The target is a putative pterin-4-alpha-carbinolamine dehydratase from Chlorobiales.

Target sequence: MKTPLLSDSEIQQQLASLNGWTINGTVLEKKFSFVYKQGEPSPFMRGLFLVERIASLAEAADHHPDITLTYPAVTVQLTTHDSGGLTEKDFALAKRIDLIG

Starting nanobody, numbered sequentially along its chain: QVQLQESGGGLVQPGGSLRLSCAASGLTFYIVSMGWFRQAPGKEREFVAMIYTSDGKTDYADSVKGRFTISRDNGKNTVYLQMDSLKPEDTAVYYCAAILSSDYDSGSRRYTNSWGQGTQVTVSS

This is the structural model for those sequences.
Amino acid sequence: MKTPLLSDSEIQQQLASLNGWTINGTVLEKKFSFVYKQGEPSPFMRGLFLVERIASLAEAADHHPDITLTYPAVTVQLTTHDSGGLTEKDFALAKRIDLIG
Amino acid sequence: QVQLQESGGGLVQPGGSLRLSCAASGLTFYIVSMGWFRQAPGKEREFVAMIYTSDGKTDYADSVKGRFTISRDNGKNTVYLQMDSLKPEDTAVYYCAAILSSDYDSGSRRYTNSWGQGTQVTVSS
């Protein structure tokens, strides 16, 4: 019972509704960058806080991205492995992630 | 980098018409599709219409089918939205969007999007 792959036109339409995401082949990706700000936690810690929020959304959706945490950045990569590409699940989660900011 | 500039918004009475334009300019790029989204106060941005470069196919939101027409200037990076039979619920900021590809000739799917700054459409008596 695989979630259907989106057509190329559906992918273009869905991507147009997102903020700052890139499609690279079968992967929907966004990089969140952090710079030092006095009075705030380090870039690494602000990234970790974002990772925890994304993980909660992913768990609730039962759809999990690959997340990479580095000192200045969090990179989120979405694909639907069972379907072999991008599905509505990937874009739905990306939309919720955009709302965290 | 691509710059999108919307124009043609304004105030119009119900039943009236407006034509929005969006011109794309900037560095070398391949536009694979262009479209329009809108955002009313207190609401999320919603899809309105899209036109695809490869085959000229168009898609519309159900709420605007039969009233709005998207078109593209031949040989130019300009898209238009003809809005007829306007209703108060069409009141929103209208945003142009473009899907860009860096690898158009290779067939690889490498897409990003770009949005304009928006143009206000107000439908009121």

All structures and outcomes below are computed predictions about the binding interface, not measurements.

## Mutant 1: positions 50 and 99

The binder mutations M to L at position 50 (CDR2) and I to L at position 99 (CDR3) are together predicted to be very harmful. In the starting design, which serves as the reference, both residues lie against a target helix: M50 on its Q12 and Q13, and I99 on its Q12, L15 and A16. The mutant cannot be placed reliably on the target. Leucine keeps both sites hydrophobic, so side-chain shape probably matters at one or both.

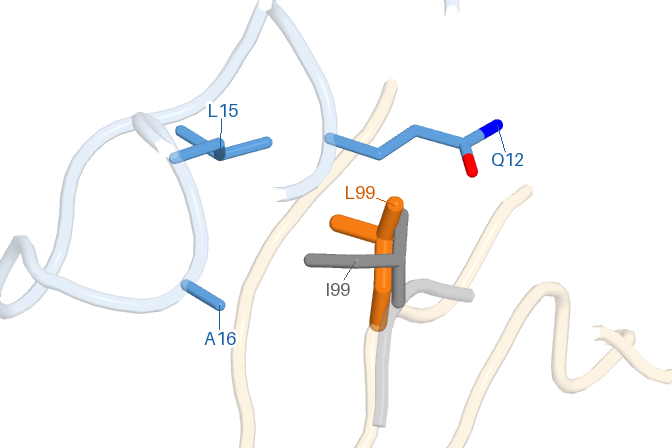
I to L at binder position 99, with the old side chain in gray, the new one in orange and target Q12, L15 and A16 in blue. Each close-up shows one of several predicted models, with close polar atoms joined by dashes; the text goes by what most predictions agree on, which may be fewer bonds.

## Mutant 2: positions 32 and 52

With V to I at position 32 (CDR1) and Y to W at position 52 (CDR2), the binder greatly underperforms the reference in silico. Binder V32 only grazes target Q12, whereas Y52 hydrogen-bonds to the backbone of target S9 and rests against S9 and Q12. No dependable complex emerges for the mutant. The added bulk or the loss of the tyrosine hydroxyl could be responsible.

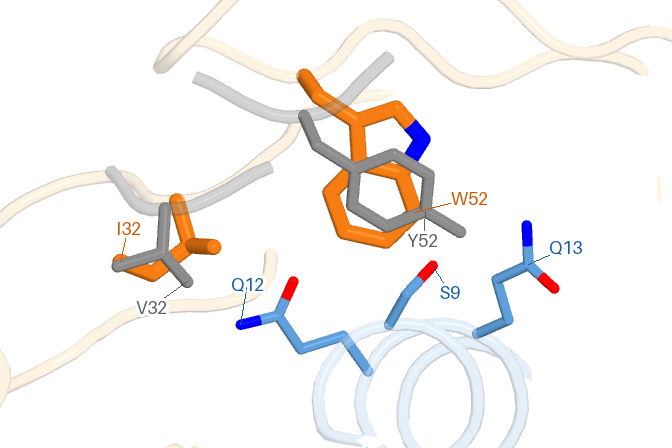
Y to W at binder position 52 and V to I at position 32, beside target S9, Q12 and Q13.

## Mutant 3: positions 110 and 111

Two CDR3 mutations, R to K at position 110 and Y to S at position 111, make the modelled interaction much weaker. In the reference, binder R110 touches target N24. Binder Y111 hydrogen-bonds to target D8, contacts D8, Q12 and I23, and pairs its backbone with that of I23. The mutant's binding mode is uncertain. Serine may leave too much space unfilled, although the lysine could also contribute.

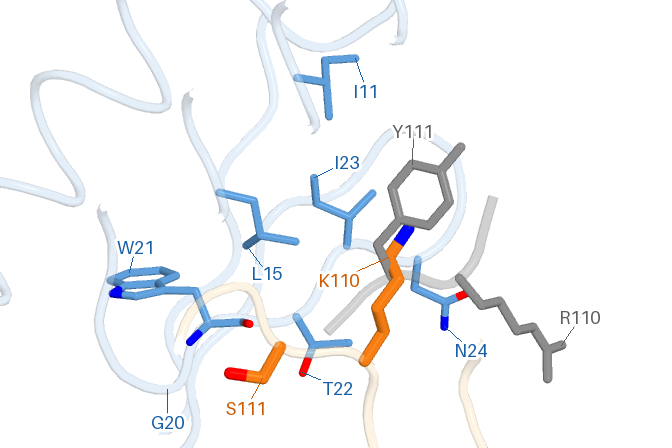
Y to S at binder position 111 and R to K at position 110, overlaid on the reference pose near target I11, L15, T22, I23 and N24.

## Mutant 4: position 54

S to E at position 54 (CDR2) is predicted to be helpful, and this mutant becomes the reference. Neither serine nor glutamate keeps a consistent contact with the target. The mutation adds a negative charge to the loop, but the contacts do not explain the gain.

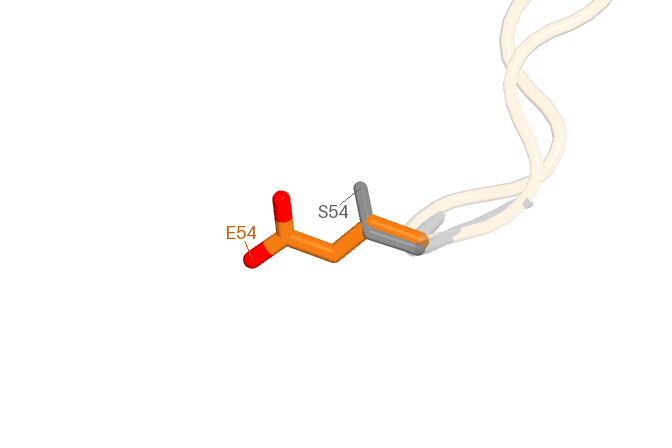
S to E at binder position 54, with no target residue close enough to draw.

## Mutant 5: position 32

The mutant carrying V to A at position 32 outperforms the reference in silico and replaces it. Binder V32 lies against target Q12 in the outgoing reference, while alanine only brushes it. The smaller side chain may leave more room for Q12, which several other binder residues also engage.

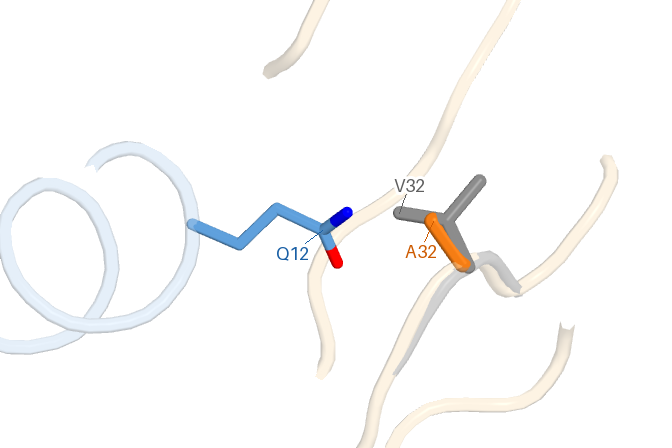
V to A at binder position 32, next to target Q12.

## Mutant 6: positions 50 and 113

Combining M to W at position 50 with N to Y at position 113 (CDR3) weakens the modelled interaction sharply. In the reference, binder M50 contacts target Q12, Q13 and A16, and binder N113 hydrogen-bonds to the backbone of target L15, A16 and L18. The mutant has no reliable bound arrangement. A small amide suits the exposed backbone at the end of a helix, and either large ring could crowd this surface.

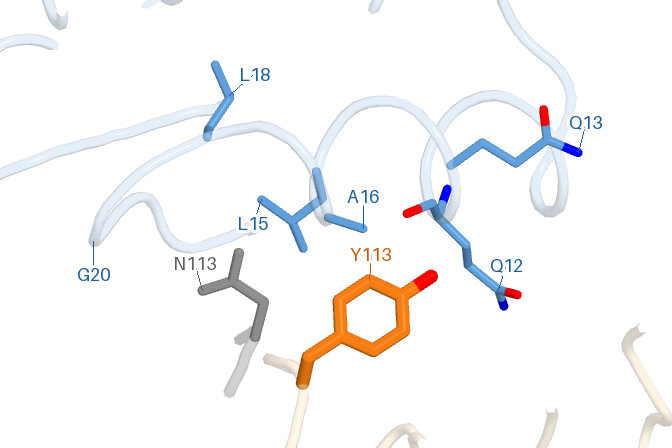
N to Y at binder position 113, near target residues including L15, A16 and L18.

## Mutant 7: positions 108 and 111

With S to T at position 108 and Y to L at position 111, both in CDR3, the modelled interaction gets stronger, and both mutations enter the reference. Binder T108 reaches target N24, whereas serine has no persistent contact. Binder L111 gives up the tyrosine's hydrogen bonds to target D8 and Q12 and its packing on the helix, but keeps the backbone pairing and contact with I23.

Binder Y104 also gains a contact with target N24, and binder R110 with target T22. The loop may therefore sit better along the target strand, though neither mutation can be credited alone.

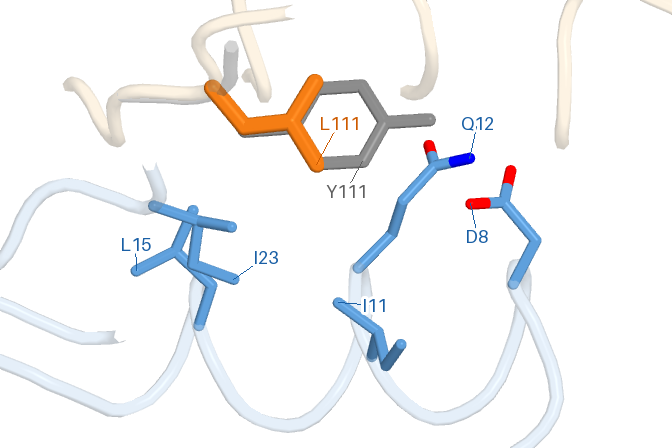
Y to L at binder position 111, among target D8, I11, Q12, L15 and I23.

## Mutant 8: positions 57 and 111

K to L at position 57 (CDR2), together with L to Y at position 111, is predicted to be very harmful. Binder position 57 loses its faint contact with target S9. The restored Y111 regains a hydrogen bond to target D8 and contact with Q12, while at target N24 binder Y104 drops out and R110 comes in. Tyrosine may favor a poorer loop arrangement despite its extra contacts, but the effect of losing K57 cannot be separated out.

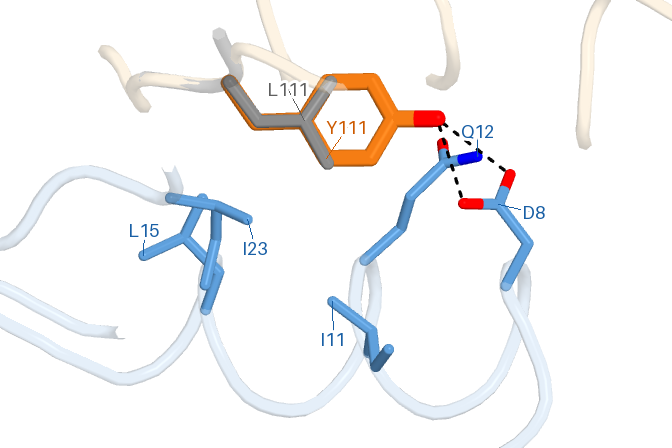
L to Y at binder position 111, among target D8, I11, Q12, L15 and I23.

## Mutant 9: position 103

D to Y at position 103 (CDR3) is predicted to be harmless but brings no clear gain, so the reference keeps aspartate. Neither side chain engages the target consistently, which may be why such a large change in charge and size is tolerated.

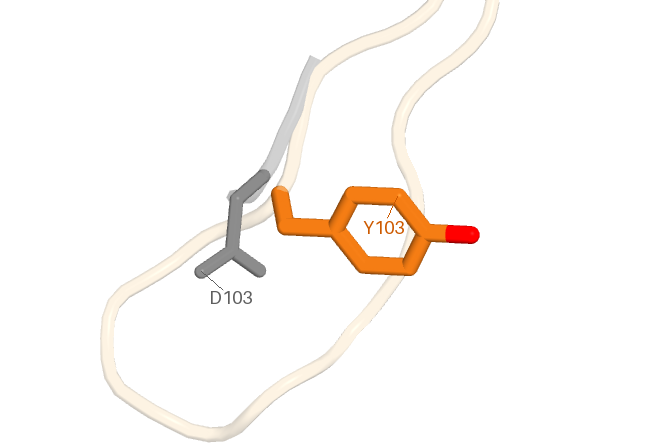
D to Y at binder position 103, with no target residue within drawing range.

## Mutant 10: position 113

On its own, N to Y at position 113 makes the modelled interaction far weaker. Binder N113 hydrogen-bonds to the backbone of target L15, A16 and L18, and with tyrosine there is no trustworthy placement of the binder. This mutation is thus sufficient for a loss like that of mutant 6, probably because the ring cannot reproduce the amide's bonds in the same space.

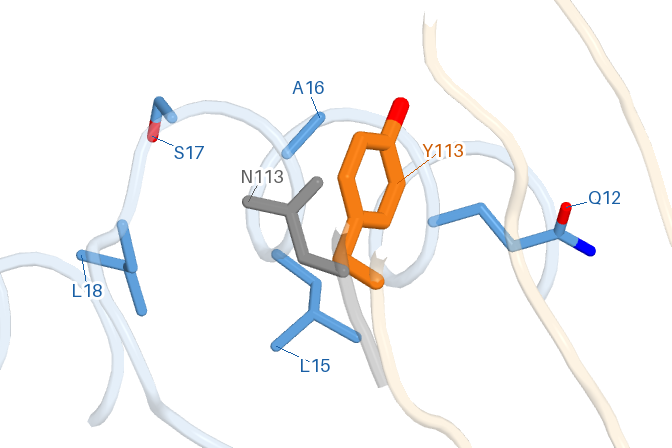
N to Y at binder position 113, beside target Q12, L15, A16, S17 and L18.

## Mutant 11: position 29

After F to V at position 29 (CDR1), the modelled interaction is essentially unchanged, and the mutation is not carried forward. Neither residue makes lasting contact with the target, consistent with a position outside the binding surface.

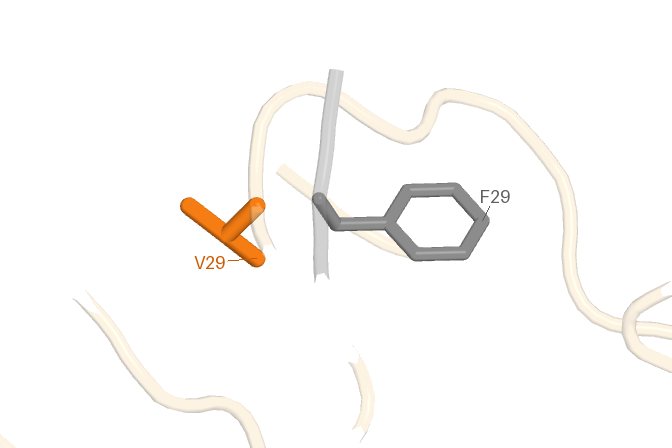
F to V at binder position 29, with no target residue near enough to show.

## Mutant 12: positions 52 and 110

A mutant with Y to L at position 52 and R to D at position 110 underperforms by a wide margin in silico. In the reference, binder Y52 hydrogen-bonds to the backbone of target S9 and lies against S9 and Q12, while binder R110 contacts target T22. The mutant complex is too uncertain to inspect. Leucine's side chain cannot form a hydrogen bond, and aspartate is shorter than arginine and opposite in charge, so either could be the cause.

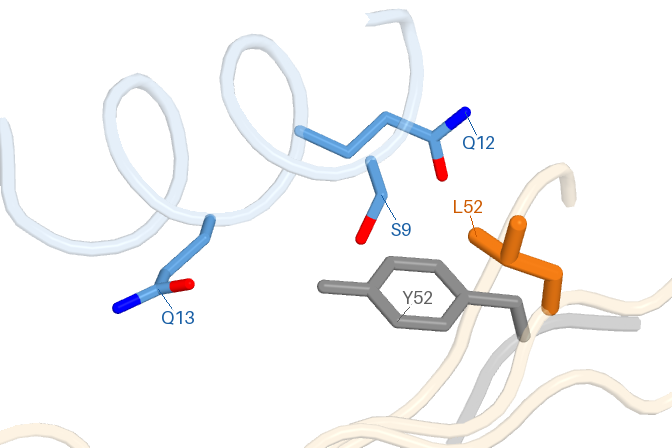
Y to L at binder position 52, near target S9, Q12 and Q13.

## Mutant 13: position 111

L to H at position 111 is predicted to be strongly harmful. Histidine retains the backbone pairing and contact with target I23, but the salt bridge between binder R109 and target D8 disappears. The cost may be indirect, with a polar ring in place of leucine shifting the loop enough to separate that charge pair.

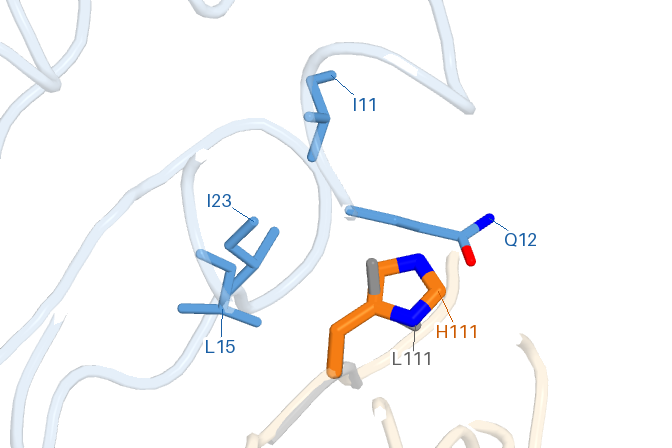
L to H at binder position 111, among target I11, Q12, L15 and I23.

## Mutant 14: positions 99 and 113

When I to Y at position 99 accompanies N to L at position 113, the modelled interaction gets much weaker. Binder Y99 adds a hydrogen bond to the backbone of target Q12 but loses contact with A16. Binder L113 still touches target L15 and A16, without the asparagine's bonds to the backbone.

Elsewhere, binder F37 and M50 lose contact with target S17 and Q13, respectively, and binder Y52 bonds to the side chain of target S9 instead of its backbone. Losing the amide plausibly contributes, and the bulkier Y99 may also displace the helix.

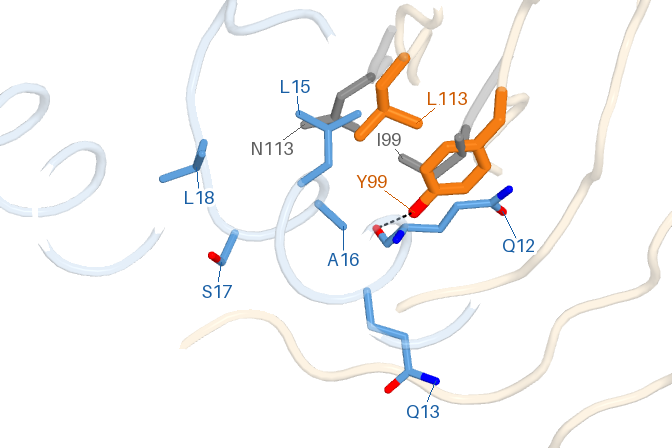
N to L at binder position 113 and I to Y at position 99, along target Q12, Q13 and L15 to L18.

## Mutant 15: position 106

S to G at position 106 (CDR3) performs on a par with the reference in silico and is not retained. Neither residue holds a contact with the target. The hydrogen bond from binder framework residue W115 to the backbone of target A16 is lost, which suggests that this bond is dispensable.

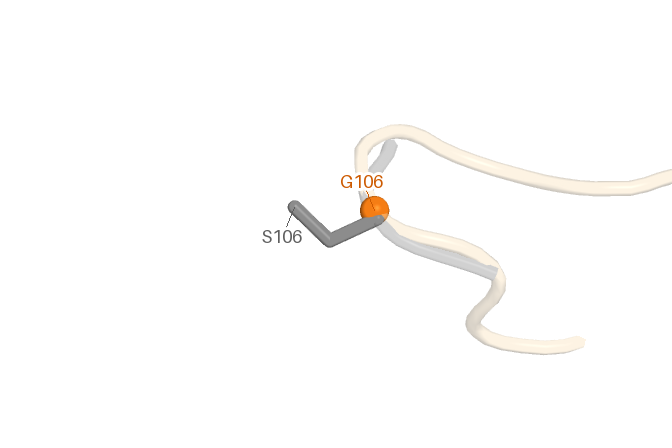
S to G at binder position 106, with no target residue close enough to appear.

## Mutant 16: positions 32 and 112

Pairing A to V at position 32 with T to S at position 112 (CDR3) is predicted to be very harmful. Binder position 32 only skims target Q12 with either residue. Binder T112 rests against target T22, whereas serine, lacking the methyl group, makes only glancing contact with L15, W21 and T22.

Binder Y52 also loses its bond to the target S9 backbone, Y104 leaves target N24, and R110 moves from target T22 to N24. A looser fit along the strand may add to the cost of undoing the favorable alanine.

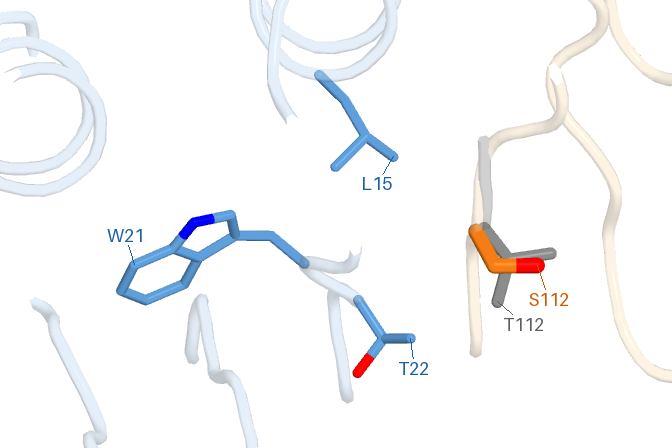
T to S at binder position 112, beside target L15, W21 and T22.

## Mutant 17: positions 59 and 104

With D to N at position 59 (CDR2) and Y to L at position 104 (CDR3), the binder outperforms the reference in silico, and both mutations are kept. Binder D59 has only marginal contact with target S9 and Q13, whereas N59 hydrogen-bonds to Q13. Its neutral amide can both donate and accept, which suits a glutamine partner. Binder L104 preserves the contact with target N24. The new bond is a plausible source of the gain, but the two mutations are not tested separately.

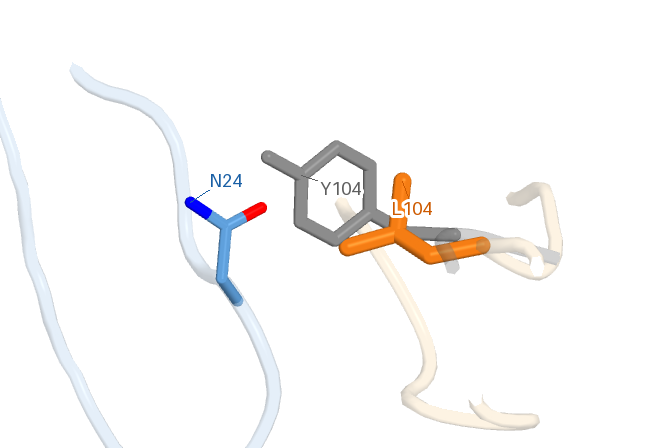
Y to L at binder position 104, next to target N24.

## Final design and target preferences

Mutant 17 is the best design overall and far outperforms the starting nanobody in silico, with a confidently predicted interface. It carries V to A at position 32, S to E at 54, D to N at 59, Y to L at 104, S to T at 108 and Y to L at 111.

Final sequence: QVQLQESGGGLVQPGGSLRLSCAASGLTFYIASMGWFRQAPGKEREFVAMIYTEDGKTNYADSVKGRFTISRDNGKNTVYLQMDSLKPEDTAVYYCAAILSSDLDSGTRRLTNSWGQGTQVTVSS

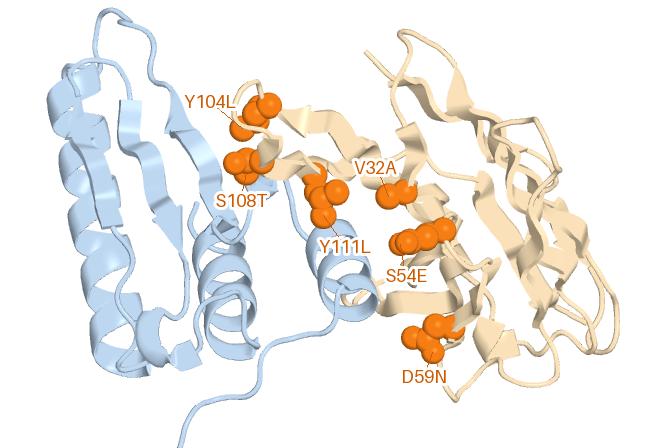
The final complex, with the target in pale blue, the binder in pale orange and side chains that differ from the start as orange spheres.

The predictions favor a binder that holds both the target helix from D8 to S17 and the strand from T22 to N24. On the helix, binder M50 and I99 supply hydrophobic packing, supported by framework aromatics F37, F47 and W115. Binder S33, Y52 and N59 supply hydrogen bonds to target Q12, the S9 backbone and Q13, respectively. The clearest preference is for a small amide at binder position 113, bonded to the target backbone where the helix ends. Alanine is favored over valine at binder position 32.

Along the strand, the favored CDR3 pairs the backbones of L111 and R109 with target I23 and the adjoining G25, and keeps the R109 salt bridge to target D8. Aliphatic leucine fares best of the residues tried at position 111. Binder L104 and T108 cover target N24, while binder R110 and T112 cover target T22. Away from the contacts, binder E54 is favored for unexplained reasons, and the mutations tried at positions 29, 103 and 106 make little difference.

The predictions argue directly against tyrosine at binder position 113 and histidine at 111. They also discourage replacing binder M50, Y52, I99, R110 or T112, even conservatively, although that evidence comes only from paired mutations.